Scientist: The target is a DUF2384 domain-containing protein from Verrucomicrobiaceae: MDHWLEVLRHFGLKASAAAGSSFRQVREAMRLGVPRGAFEQLRADLGVSTEELAEILGIPTRTLARRTERFKPDESERLLRVGSVVAKAADVLEDPVAARRWMTQPKRALGGLTPLRCCDTEIGAREVEALLGRIEHGVFS

The starting nanobody, numbered sequentially along its chain, is: QVQLQESGGGLVQPGGSLRLSCAASGSTSDILFIGWYRQPPGKQREWVATINSLDRPAYADSVKGRFAISRDNAKNTVYLQMNDLKPEDTAVYYCNAALVARNSWGQGTQVTVSS

Modelled complex:
Amino acid sequence: MDHWLEVLRHFGLKASAAAGSSFRQVREAMRLGVPRGAFEQLRADLGVSTEELAEILGIPTRTLARRTERFKPDESERLLRVGSVVAKAADVLEDPVAARRWMTQPKRALGGLTPLRCCDTEIGAREVEALLGRIEHGVFS
Amino acid sequence: QVQLQESGGGLVQPGGSLRLSCAASGSTSDILFIGWYRQPPGKQREWVATINSLDRPAYADSVKGRFAISRDNAKNTVYLQMNDLKPEDTAVYYCNAALVARNSWGQGTQVTVSS
Repeated sequence: MDHWLEVLRHFGLKASAAAGSSFRQVREAMRLGVPRGAFEQLRADLGVSTEELAEILGIPTRTLARRTERFKPDESERLLRVGSVVAKAADVLEDPVAARRWMTQPKRALGGLTPLRCCDTEIGAREVEALLGRIEHGVFS
Repeated sequence: QVQLQESGGGLVQPGGSLRLSCAASGSTSDILFIGWYRQPPGKQREWVATINSLDRPAYADSVKGRFAISRDNAKNTVYLQMNDLKPEDTAVYYCNAALVARNSWGQGTQVTVSS
């Protein structure tokens, strides 16, 4: 599974043969700013409130209200961080519904936090990815 | 280049229904998200609903369960079915299409919910 293709699909972005790779296309979207719809699709797919997702992305409520079209590059990078982890979860669990539930349920391995909440930092997102790697490899992880 | 034309607005009593249409023309295969925003009187424009290129809808909490977005790809048209309308739904409704580098907006259609 092409990880960046799954990230694009999660945000409703079409793969482009002209871009040469899904990674390049995601990188370009980050530079230009991801559309407001990407935030809303991620929120809907995860089943969380606007306030909760905005908090995880570090976007104040007043700032979010002004993002009617596109996010700034740094905000887009944080959106892509969460989207990347969700895409990894969907790949490992082979079920988008199971991935959504997994991302939003507390884990003892994460000190009682949800995987989604841990994505508020790069370090937390890496820990969630490591946990998914252990699940993917079963007894050896 | 994408051009958007809204229709279907009007005056309706509380509890009523309206169906808005947004006809898209031009480079419609380049659209990533298409949907609806609204601007209530004296307020800032706010997001209402979108549908992505995989036909997955998303809704603002204030309209979830009452509004339904759908797309007819053969007609390049997006619809917003608005049910159980309330006075707070009164606004100019704008169609918006997000492309890679830019957004396109329609001219808006007035929806007024008044007894």

All structures and binding outcomes here are computed predictions, not measurements.

The first step is F33L+S53A+R102Y. How does it fare?

Colleague: It gives a large predicted gain, and all three edits carry forward. In CDR1, the smaller L33 keeps contact with the target's G37 and A38, trading F11 and P35 for L13. In CDR2, A53 stays against target K14 but loses serine's hydrogen bond to G12. In CDR3, Y102 sheds a positive charge while keeping the backbone bond to target R70. Less repulsion and a better hydrophobic fit may both help, but no edit is isolated.

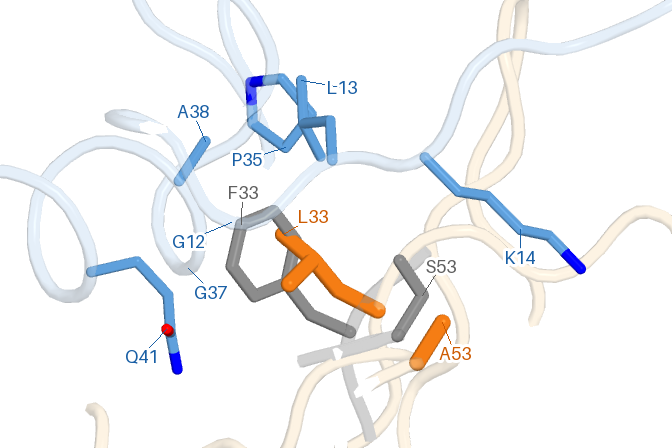
F33L and S53A near target G12, L13, K14, G37 and A38, with old side chains gray, new ones orange and target residues blue. In every panel, a dashed line is a polar contact in that particular model; only those that persist from model to model count as bonds in the text.

Scientist: What about S29M+L32I+Y102K?

Colleague: The predicted loss is large, and the complex cannot be placed reliably. Previously, the backbone of CDR1's S29 bonded to target K14, and L32 rested against L13. Reshaping that loop could hurt, as could a positive charge near target R70.

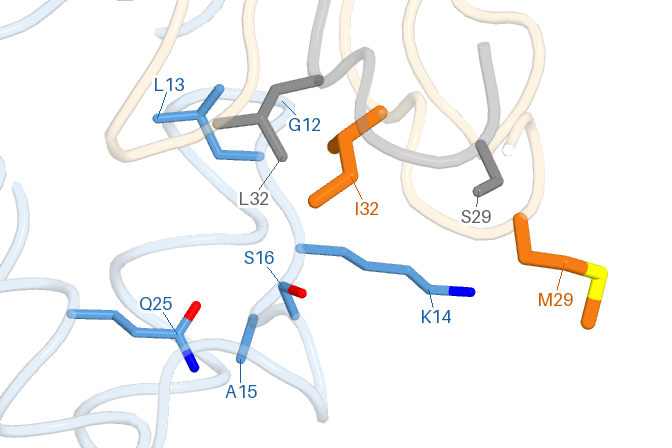
S29M and L32I near target L13, K14 and S16.

Scientist: And Y102N+N103K, both in CDR3?

Colleague: Another large predicted loss, with no dependable binding arrangement. In the best design so far, N103 touches target E69 and hydrogen-bonds to R70. Lysine might suit the glutamate, but it could repel the arginine.

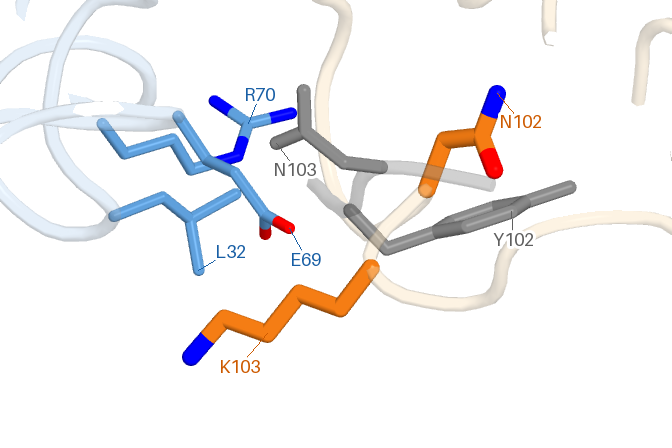
Y102N and N103K near target L32, E69 and R70.

Scientist: How does I31L+I51V+Y102N do?

Colleague: It brings a large predicted loss. CDR1's L31 makes fuller contact with target K14, CDR2's V51 loses a faint contact with Q41, and N102 keeps the backbone bond to R70. However, the binder shifts: S29 loses its bond to target K14, L33 leaves L13, and framework Y37 swaps its bond from T68 to G37. That rearrangement may outweigh the local improvement.

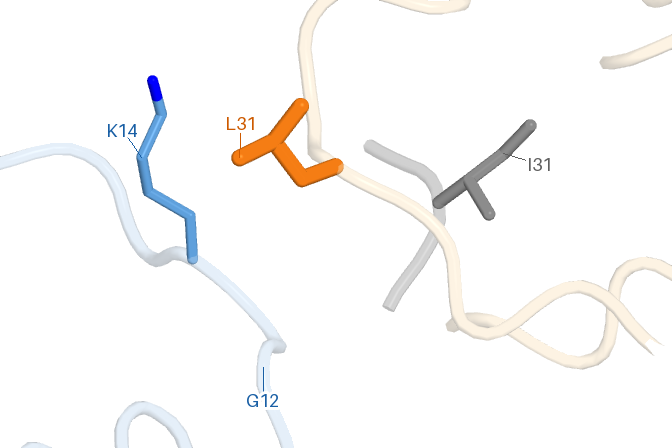
I31L near target G12 and K14, with the old binder laid onto the new pose.

Scientist: What does Y102L+N103D do?

Colleague: The result is a large predicted loss, despite new salt bridges from D103 to target R70 and framework R45 to target E69. L102 retains the backbone bond, but framework W105 loses its hydrogen bond to E69. Aspartate may sit poorly near that glutamate, or the tyrosine may be missed. Added salt bridges need not improve an interface.

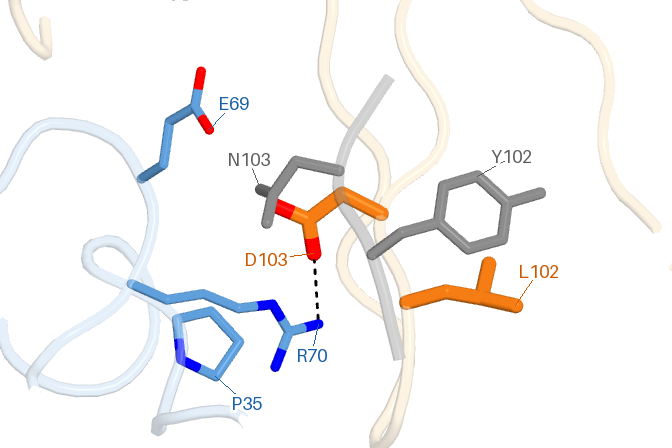
Y102L and N103D near target P35, E69 and R70.

Scientist: Next is L32V+Y102I+N103R.

Colleague: That is a large predicted loss, with the binder's position unresolved. Valine may fall short of target L13, and arginine brings positive charge toward R70. Each replacement of Y102 so far accompanies a loss, but always alongside other edits, so the tyrosine's own value is uncertain.

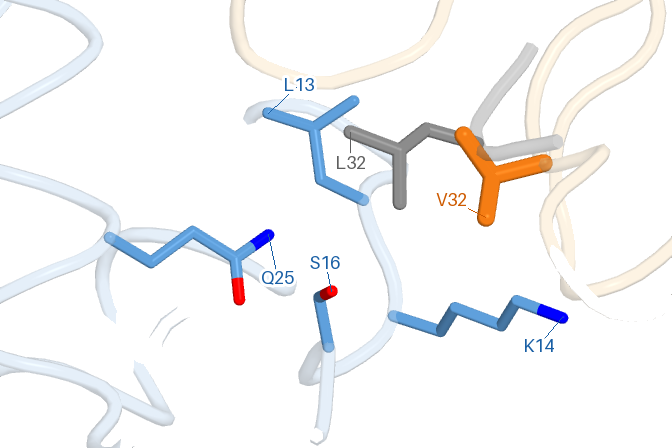
L32V near target L13 and K14, with the variant laid onto the earlier design's pose.

Scientist: What happens with R56K+P57L+A58S in CDR2?

Colleague: A large loss is predicted. S58 gains a hydrogen bond to target Q41, but the backbone bond from position 56 to Q41 disappears, and L57 only grazes that residue, as proline did. Removing proline's rigidity may unsettle the loop, though the edits cannot be separated.

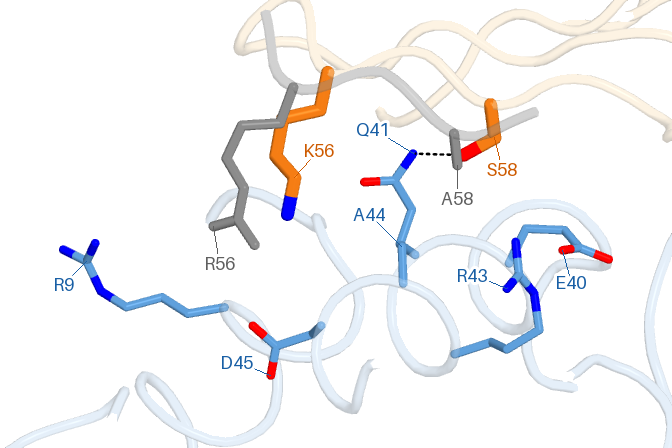
R56K and A58S near target R9, E40, Q41 and R43.

Scientist: And L33W alone?

Colleague: It causes a large predicted loss and leaves no trustworthy pose. Leucine fits against the target's L13, G37 and A38, and tryptophan is probably too bulky for that spot.

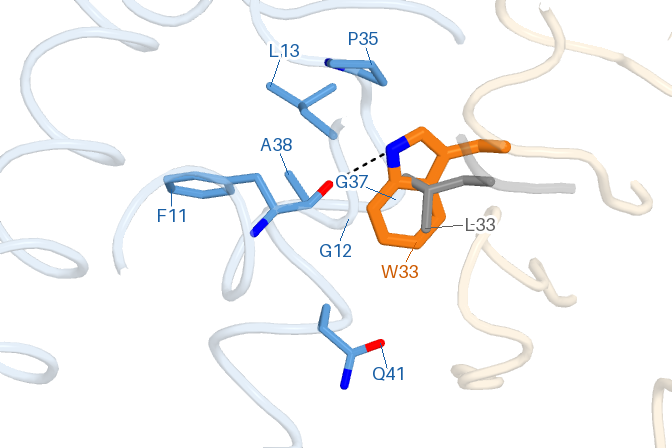
L33W near target L13, P35, G37 and A38.

Scientist: How about A101M in CDR3?

Colleague: Here too the predicted loss is large. Alanine only brushes target L32 and R70, while methionine settles against L32. That looks like a reasonable hydrophobic pairing, so the contacts don't explain the result.

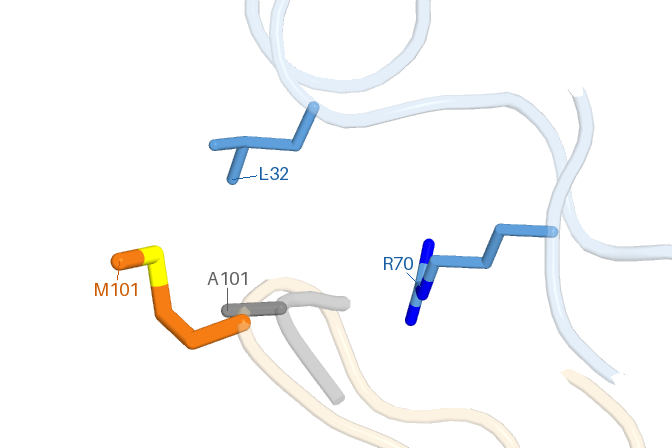
A101M near target L32 and R70.

Scientist: What comes of L54N+R56K?

Colleague: A predicted gain, making this the best design so far. K56 keeps the backbone bond to target Q41, drops arginine's close approach to the like-charged R9, and forms a salt bridge with D45. Position 54 has no consistent target contact either way. Better charge matching is plausible, but N54 may contribute, and R56K also appeared in a losing combination.

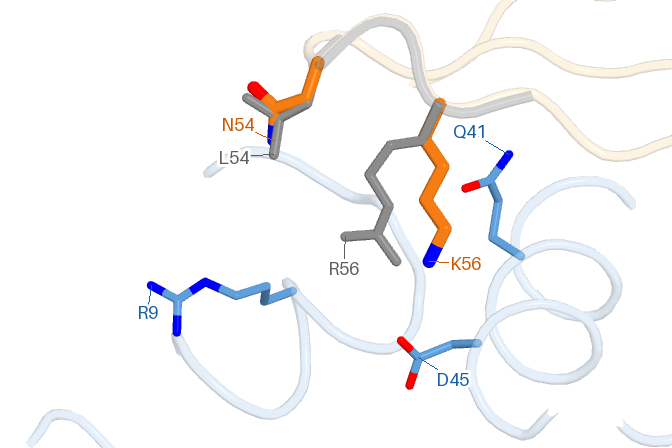
L54N and R56K near target R9, Q41 and D45.

Scientist: With those carried forward, what about N52V+L99I?

Colleague: The pair gives a large predicted loss, with no reliable placement. CDR2's N52 touched target G12 and hydrogen-bonded to Q41, which valine's side chain cannot do. CDR3's L99 bonded to R70 through its backbone, which isoleucine's branching might disturb.

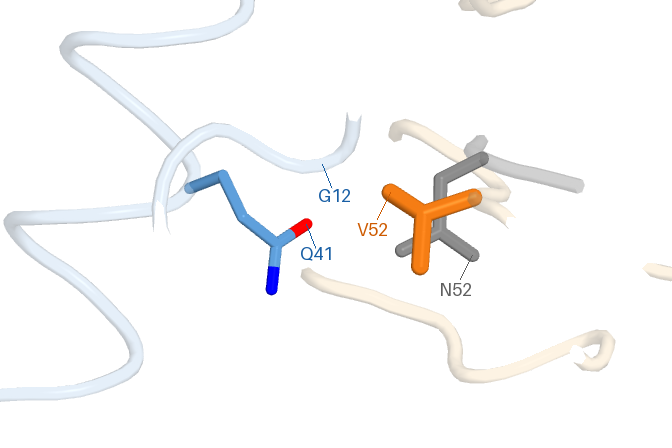
N52V near target G12 and Q41.

Scientist: And T50I+A53K+L99I?

Colleague: Again the predicted loss is large and the pose uncertain. CDR2's T50 lay against target G37, where isoleucine may crowd the helix. K53 would put a positive charge beside target K14. L99I recurs as well, so the cause stays open.

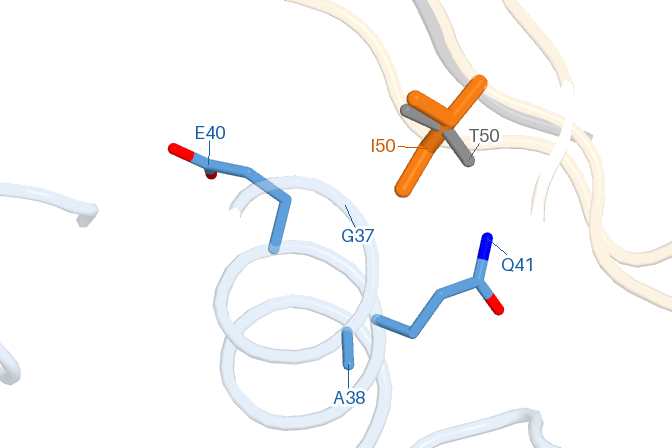
T50I near target G37, A38 and Q41, with the variant laid onto the earlier design's pose.

Scientist: How does L33A+A58S+L99F compare?

Colleague: It shows a large predicted loss, without a credible docked arrangement. Alanine probably leaves a gap where L33 met target L13, G37, A38 and Q41. Serine adds polarity near target E40 and Q41, and phenylalanine adds bulk to CDR3, so either could share responsibility.

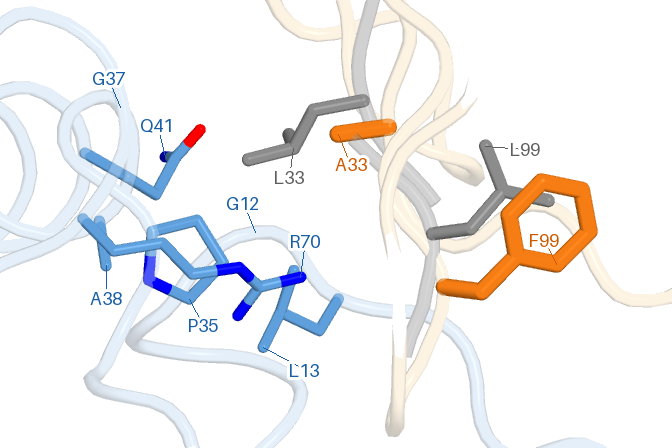
L33A and L99F near target L13, G37, A38 and R70.

Scientist: What about S29Y by itself?

Colleague: That yields a predicted loss. The backbone bond to target K14 disappears, and tyrosine finds no lasting contact. Binder I31, T50 and V100 gain contacts, but N103 loses both E69 and R70. The large ring may shift the binder enough to affect CDR3.

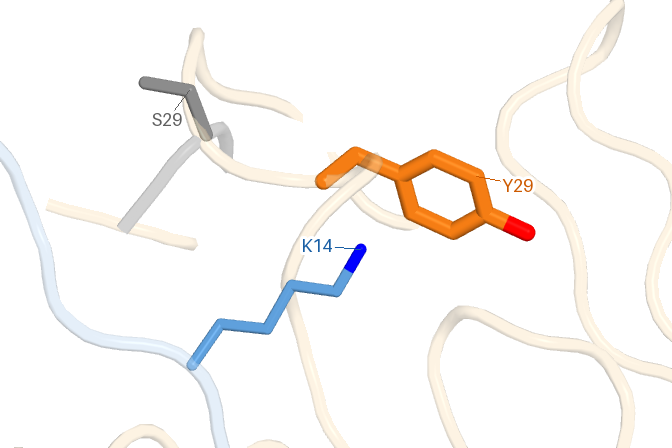
S29Y near target K14.

Scientist: And N103R on its own?

Colleague: This single edit produces a large predicted loss, and the pose becomes unreliable. Asparagine touched target E69 and bonded to R70 without carrying a charge. Since the combinations containing lysine or aspartate also lose, a compact, neutral side chain probably suits this oppositely charged pair.

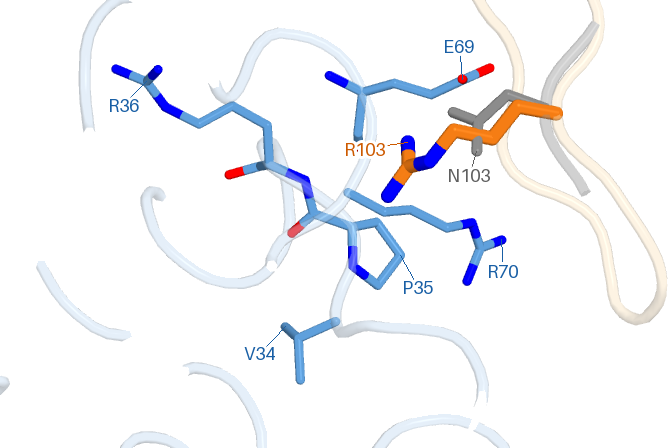
N103R near target E69 and R70, with the variant laid onto the earlier design's pose.

Scientist: What does A58V do?

Colleague: It delivers a predicted gain and is kept. Alanine only skimmed the target helix, whereas valine rests against E40 and Q41. Binder V100 also picks up target A19, although N52 loses its hydrogen bond to Q41. Valine probably fills space against the carbon portions of E40 and Q41, which the smaller serine in two losing combinations would do less well.

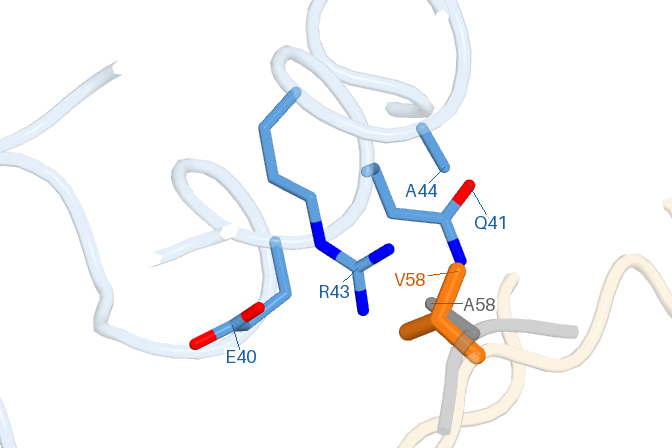
A58V near target E40, Q41, R43 and A44.

Scientist: Which design is best overall?

Colleague: The one carrying F33L+S53A+L54N+R56K+A58V+R102Y, a large predicted gain over the start with a confidently modelled interface: QVQLQESGGGLVQPGGSLRLSCAASGSTSDILLIGWYRQPPGKQREWVATINANDKPVYADSVKGRFAISRDNAKNTVYLQMNDLKPEDTAVYYCNAALVAYNSWGQGTQVTVSS

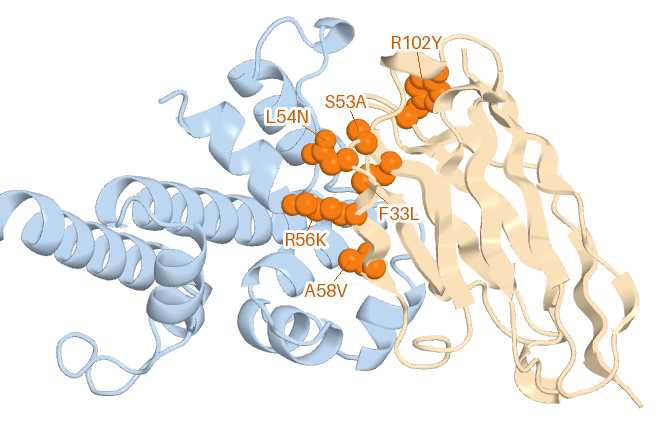
The whole final complex, with the target pale blue, the binder pale orange and side chains that differ from the start as orange spheres.

Scientist: So what does this target want from a binder?

Colleague: The predictions favor moderately sized hydrophobic side chains at the binder's 32 and 33, against target L13, with L33 also meeting G37 and A38. Small residues at binder 29 and 53 suit the area around K14. Along the target's G37 to Q41 helix, the best design places T50, polar N52 and a compact nonpolar V58, with K56 bonding to Q41 through its backbone.

At target R70, they favor preserving the backbone bonds from binder L99 and Y102, together with a neutral, polar N103. Framework Y37 and W105 add hydrogen bonds to neighboring target T68 and E69.

They disfavor tryptophan at binder 33, tyrosine at 29, methionine at 101 and arginine at 103, each tested alone. More tentatively, avoid adding positive charge beside target K14 or R70, and avoid trading established backbone bonds for new side-chain contacts.